Side-chain requirements of a minibinder against RsfS

The starting design is a 90-residue minibinder that lays its first helix across strands and loops of the ribosomal silencing factor RsfS from Alloprevotella tannerae, with its first strand also meeting the target. Nothing here is measured: the structures and the effects of mutations are all computed predictions.

Target sequence: MNSTPEIVNTIVQGMQEKKAFDVTIVDLRKIDTAPAEYFVLCNAGSPQQVEAVAGSVSDETRKALNERPAAAAGLDNAQWVAMDYGTVMVHIFLPEMREFYALESLWEDAEIKEIPNQD

Starting design: FKFDGLDLSGLDLPEESKRFIEKMFQLAEREAEKMAEEGEDEEFEYTAVYGDNIRAIVRVVVVNNVLDYTLIVTKDGKEERLTSRIELPQ

In silico complex, binder last:
């Protein structure tokens, strides 16, 4: 079985492959009421890019880890896509949706790691 | 403060769909707590589609410290609706 860190790293790789930006890992393990151990967040610049990033994450986790998301939502709308990998939830946003929902700030005690945007 | 969660056990959905809906409601509950503290009205709604035959609409509305949760699930043309209304503390 794949470790949670492997799943997180592979998700980030899939996001970067399609030029997602403001990639952020939210560590929720200290928070008993949180819906996952980690969120991995990113932005994409258009609905088409949101779909491309979601597809890339799905492809990369399948190829590298033989993992598929248990569920996903928002693909028809492409303004926000959530993908459930059990201990990890992926969230891909248009920037205005990212700012509006502010998932990284919902739990005060969450540890935040920002991944530098690729050149 | 705490949203007293909707009971999804009676819905005819795959278990992973139920778990995902519960996770999305946990997010909505936390959003609502934040917004009630700030005195802001808020509405968000999303639609999740699972294969060709299951559609779930999750809707959360906060107005004047009243929180309305709605889940509408359509499976094979049959609709089920669950609602909850909670008065948040001031």
């Amino acid at each position: 079985m794949n470790s949670t860190p492997e799943i997180v790293n592979t998700i980030v790789q899939g996001m970067q492959e399609k030029k997602a930006f403001d990639v952020t890992i939210v560590d929720l393990r200290k928070i008993d009421t949180a819906p996952a151990e980690y969120f991995v967040l990113c932005n994409a610049g258009s609905p088409q890019q949101v779909e491309a990033v979601a597809g890339s994450v799905s492809d990369e986790t399948r190829k590298a880890l033989n993992e598929r998301p248990a569920a996903a939502a928002g693909l028809d709308n492409a303004q926000w896509v959530a993908m459930d990998y059990g201990t990890v939830m992926v969230h891909i946003f248009l920037p205005e949706m990212r700012e509006f929902y502010a998932l990284e700030s919902l739990w005060e005690d969450a540890e935040i790691k920002e991944i530098p945007n690729q050149d | 403060f705490k949203f007293d969660g909707l009971d999804l056990s009676g819905l005819d959905l795959p278990e992973e769909s139920k778990r995902f809906i519960e996770k999305m409601f946990q997010l909505a509950e936390r959003e609502a707590e934040k917004m009630a503290e700030e005195g802001e009205d808020e509405e968000f709604e999303y639609t999740a589609v699972y294969g060709d035959n299951i559609r779930a609409i999750v809707r959360v509305v906060v107005v004047n410290n009243v929180l309305d949760y709605t889940l509408i699930v359509t499976k094979d043309g049959k609709e089920e609706r669950l609602t909850s209304r909670i008065e948040l503390p001031q």

Along the binder's helix, F20 rests on the target's A71 to A73, K23 pairs with D84, and L27 and R30 reach W107. From the binder's strand, F44 touches target Y101. Each mutant is made from and compared with the parent, the best design up to that point.

The first mutant changes F to R at position 20, where the ring covers target A71, A72, A73, A82, D84 and M89. It greatly underperforms the parent in silico and is set aside. No reliable binding arrangement is predicted, plausibly because a charged group is costly to bury on this mostly nonpolar patch.

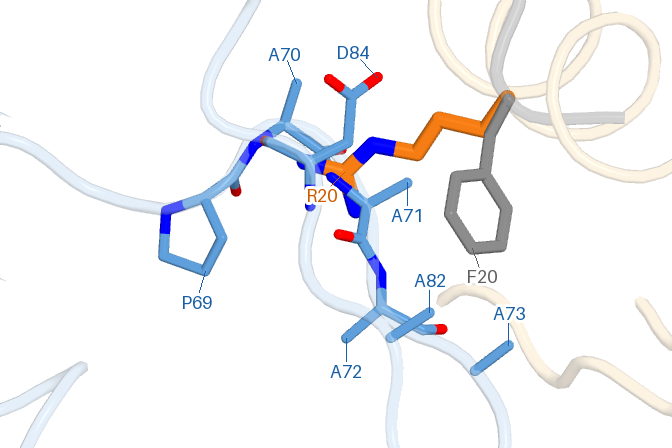
F (gray) to R (orange) at position 20, laid onto the parent's pose, with target residues including A71 to A73 and D84 in blue. Dashes in these pictures mark polar contacts in a single prediction; the description keeps to bonds found in a majority of the models.

K to L at position 23 replaces a lysine that touches target P35 and M89, forms a salt bridge with D84 and hydrogen-bonds to the G86 backbone. The mutant underperforms by a wide margin, and lysine stays. The complex cannot be modelled with confidence. Leucine can make neither polar interaction, which likely accounts for the loss.

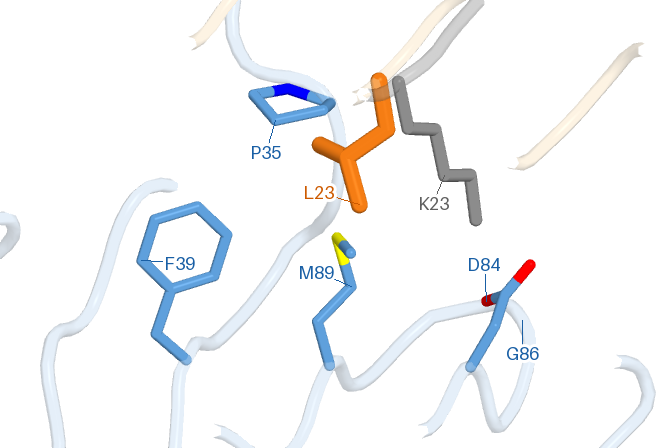
K to L at position 23, laid onto the parent's pose, near target P35, D84, G86 and M89.

L to I at position 27 alters a side chain lying against target P35, F39 and W107. This mutant outperforms the parent in silico and takes its place. Isoleucine contacts target F39 and M89, while binder M24 and F44 gain contacts with target A82 and F100, respectively. Branching nearer the backbone may let the helix settle more snugly.

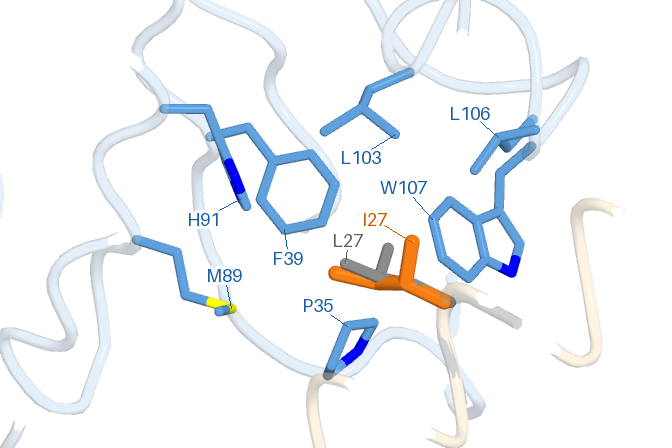
L to I at position 27, with target P35, F39, M89 and W107.

At the same site, I to Y at position 27 exchanges the isoleucine on target F39 and M89 for an aromatic residue. The mutant underperforms severely, so isoleucine is retained. There is no dependable pose to inspect, but a site that accepts leucine and isoleucine may lack room for a ring and its hydroxyl.

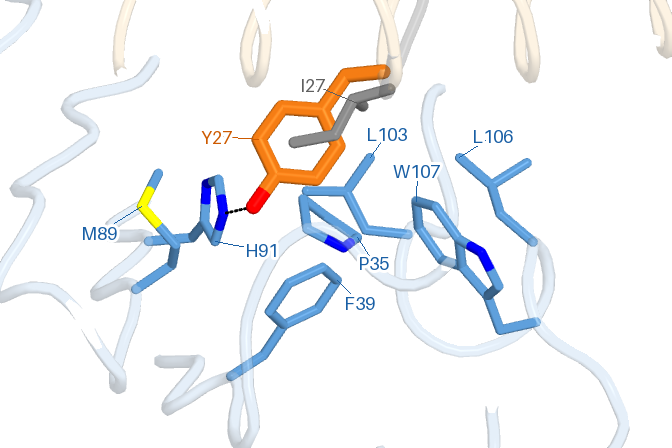
I to Y at position 27, with target F39, M89, H91 and L103.

R to A at position 30 shortens a residue that leans on target L106 and W107 and hydrogen-bonds to the L106 backbone. In silico, the parent outperforms this mutant and remains. Alanine still touches both residues but loses the bond, a likely cost. Binder K34 gains a bond to target S105, while contacts with target A82 and F100 disappear.

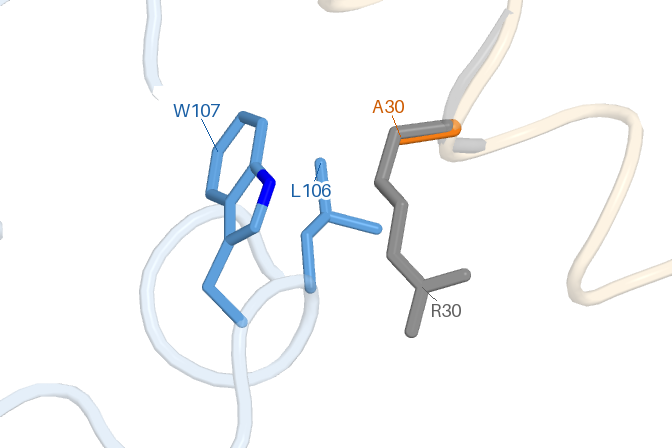
R to A at position 30, beside target L106 and W107.

The next mutant combines F to L at position 20, on the target's alanine-rich patch, with E to A at position 42, a strand residue touching target F100. It outperforms the parent by a large margin, and both mutations are carried forward. L20 contacts target A71, A72 and D84, whereas A42 makes no persistent contact. Leucine may fit the patch better, or removing a charge beside target F100 may help; the two effects cannot be separated.

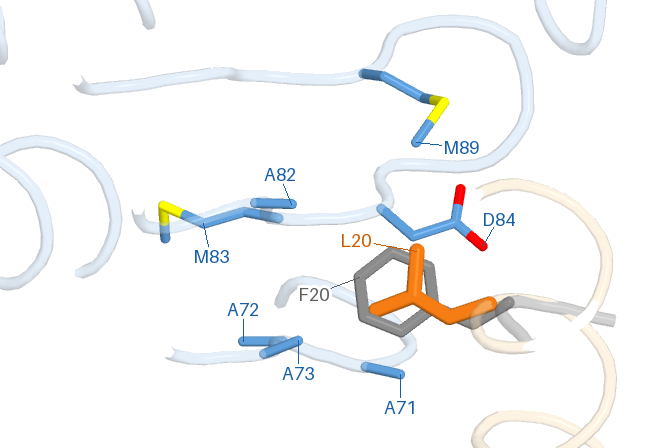
F to L at position 20, with target A71 to A73, A82 and D84.

A to L at position 28 enlarges a helix residue that has no consistent contact with the target. The result outperforms the parent and succeeds it. Leucine reaches target W80, suggesting a benefit from added nonpolar burial. Elsewhere, binder F1 meets target A34 and P35 and binder Y46 bonds to the A73 backbone, although contacts with target L75 and a backbone bond to D76 are lost.

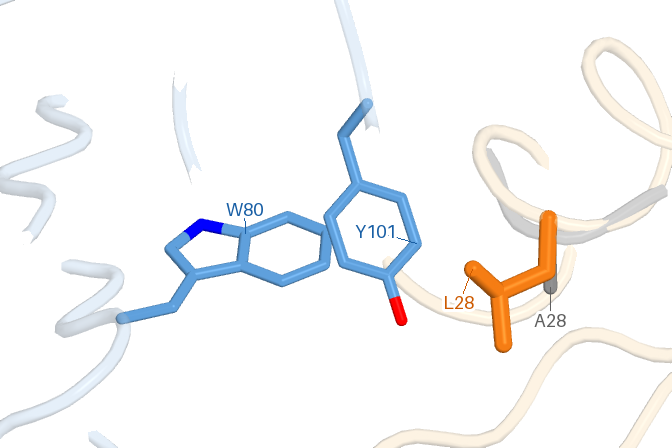
A to L at position 28, with target W80 and Y101.

F to M at position 1 changes the terminal loop residue resting on target A34 and P35. The mutant performs about on a par with the parent in silico, and phenylalanine is kept. Methionine only grazes target D32 and A34, so the ring's particular packing appears dispensable.

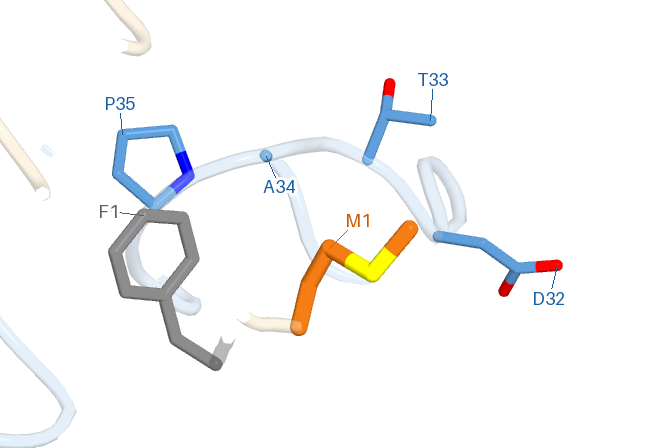
F to M at position 1, alongside target D32 to P35.

E to M at position 31 replaces a helix glutamate lying against target Y101 and L106. Outperforming the parent in silico, this mutant becomes the new parent. Methionine touches the same residues and probably suits their nonpolar surfaces better than a carboxylate does. On the binder's strand, A48 gains contact with target A73, and the V49 backbone bonds to target G74 and D76. Binder L28 leaves target W80, and binder Y46 loses a bond to the G74 backbone.

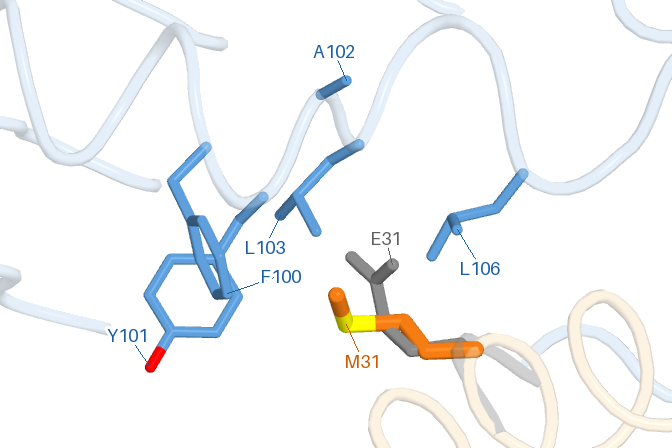
E to M at position 31, with target F100, Y101, L103 and L106.

I to G at position 27 is then paired with M to Q at position 31, altering the residues on target F39 and M89 and on target Y101 and L106, respectively. The pair underperforms heavily and is discarded. No trustworthy pose emerges. Glycine removes packing and may loosen the helix, while glutamine restores polarity at a nonpolar site, so either or both could be responsible.

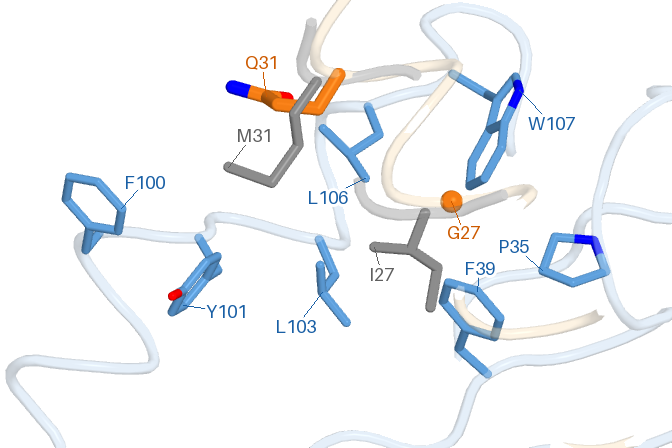
I to G at position 27 and M to Q at position 31, laid onto the parent's pose, with target F39, Y101 and L106.

L to V at position 20 trims the side chain covering target A71, A72 and A73. The parent far outperforms this mutant, and leucine stays. Valine touches target A71 and D84, while binder M24 loses target A82 and binder V49 loses its backbone bonds to G74 and D76. Valine seems too short to span a patch that both leucine and phenylalanine can cover.

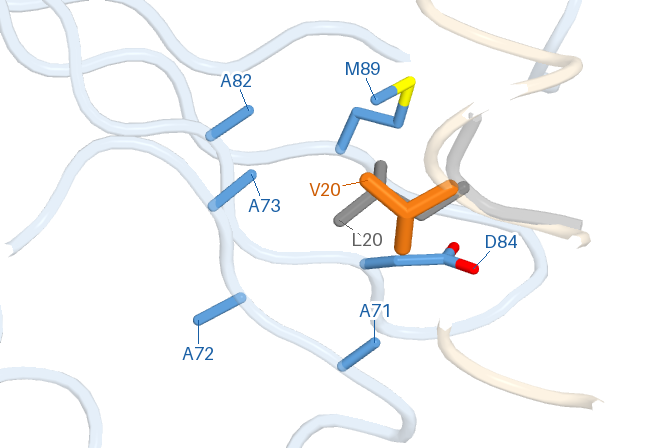
L to V at position 20, with target A71 to A73 and D84.

Another mutant joins R to L at position 30 with K to I at position 34. In the parent both residues touch target L106, with R30 also meeting W107, and they hydrogen-bond to the backbones of L106 and S105, respectively. The mutant strongly underperforms in silico, and neither mutation is kept. The new side chains preserve the packing but lose both bonds, and contacts with target P35, A73 and A82 thin out. The missing bonds are a plausible cause, though each mutation's share is unknown.

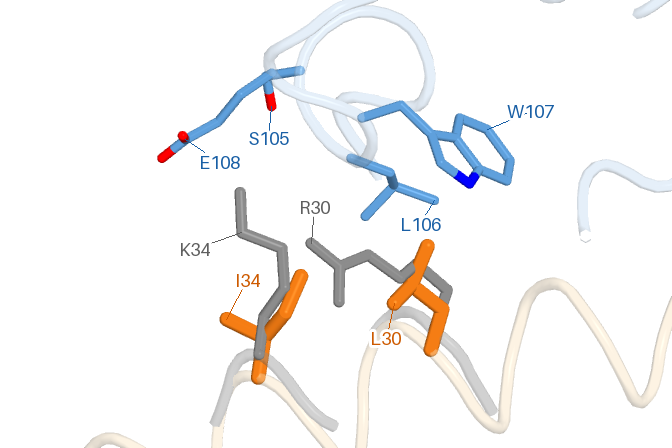
R to L at position 30 and K to I at position 34, with target S105 to E108.

E to R at position 16 reverses the charge of a helix residue touching target A70. Mutant and parent come out roughly level, and the parent is retained. Arginine makes the same contact, which suggests that the sign of the charge matters little here.

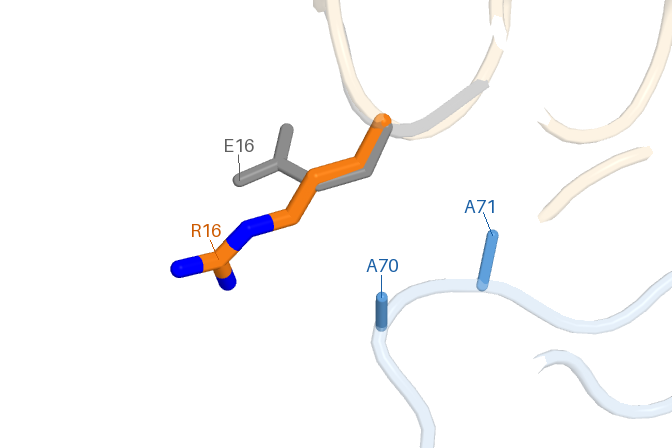
E to R at position 16, beside target A70 and A71.

L to F at position 20, over target A71 to A73, comes together with Y to Q at position 46, where the strand tyrosine lies against target A73 and W80 and bonds to both backbones. This combination underperforms the parent and is dropped. F20 adds contact with target D84, while Q46 keeps the A73 packing and the W80 backbone bond only. Binder I27, L28 and M31 now touch target W80, but contacts with target A70 and A82 and a bond to Y101 are lost. Either the bulkier residue at 20 or the missing tyrosine ring could underlie the decline.

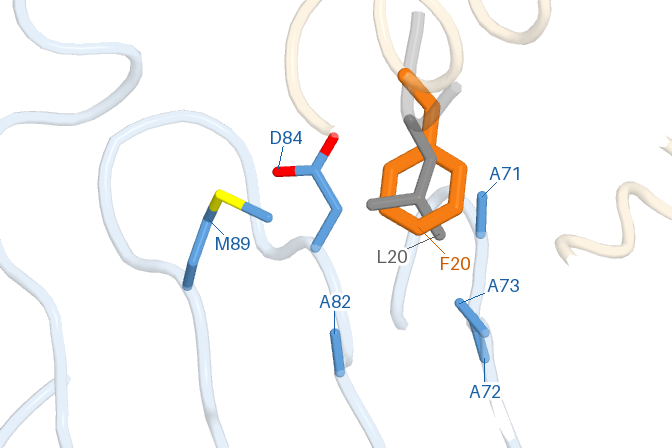
L to F at position 20, with target A71 to A73 and D84.

R to I at position 30 replaces the arginine that contacts target L106 and W107 and bonds to the L106 backbone. The mutant underperforms in silico, leaving the parent unchanged. Like alanine, isoleucine retains the packing without the bond, suggesting that nonpolar bulk cannot substitute for it. Binder K34 and V49 also lose their bonds to the backbones of target S105 and G74, respectively.

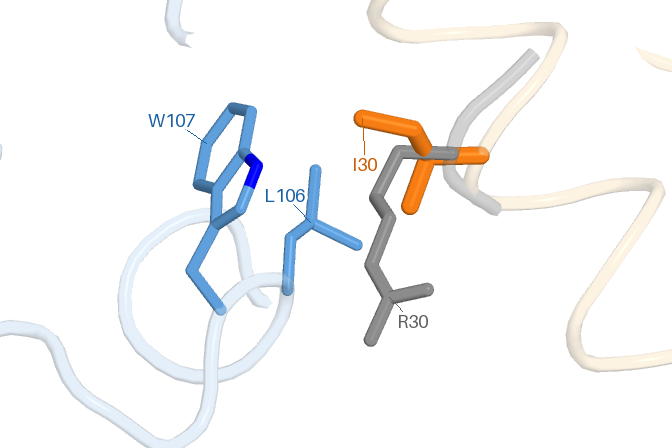
R to I at position 30, with target L106 and W107.

F to I at position 1 exchanges the ring that, in this parent, rests on target P35. The mutant underperforms and is not adopted. Isoleucine makes no lasting target contact, and binder M24, E45 and A48 lose interactions with target A82, Y101 and A73, respectively. Since methionine is tolerated with little contact, local packing alone does not explain the result.

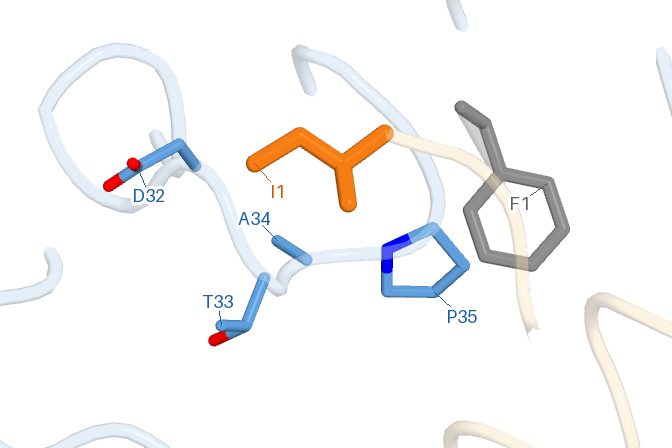
F to I at position 1, alongside target D32 to P35.

The best design overall carries F to L at position 20, L to I at position 27, A to L at position 28, E to M at position 31 and E to A at position 42. It far outperforms the starting design in silico, and its interface is predicted with confidence.

Final design: FKFDGLDLSGLDLPEESKRLIEKMFQILERMAEKMAEEGEDAEFEYTAVYGDNIRAIVRVVVVNNVLDYTLIVTKDGKEERLTSRIELPQ

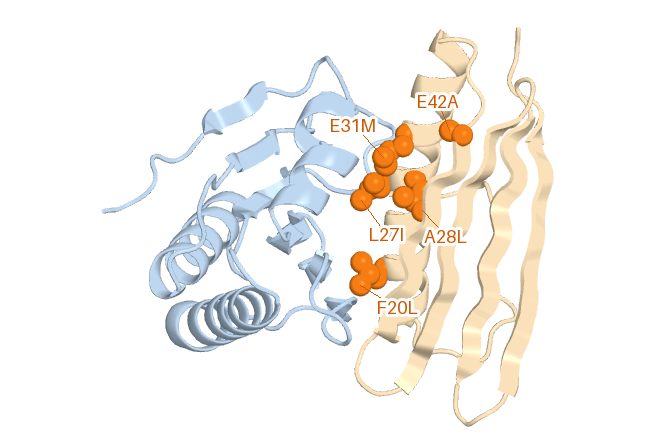
The final complex, with the target pale blue, the binder pale orange and side chains that differ from the start as orange spheres.

Against RsfS, the predictions favor a binder helix with medium-sized nonpolar side chains: leucine at 20 over target A71 to A73, isoleucine at 27 against F39 and M89, and methionine at 31 against Y101 and L106. Leucine is also favored over alanine at 28, although its contact with target W80 does not persist. Around this core they favor long hydrogen-bond donors: binder K23 for target D84 and G86, R30 for the L106 backbone and, less certainly, K34 for the S105 backbone. The binder's strand adds modelled bonds through Y46 and V49, neither tested alone, while position 16 accepts either charge. The predictions disfavor arginine or valine at 20, tyrosine at 27, isoleucine at 1, glycine at 27 combined with glutamine at 31, and nonpolar replacements for the donors at 23 and 30.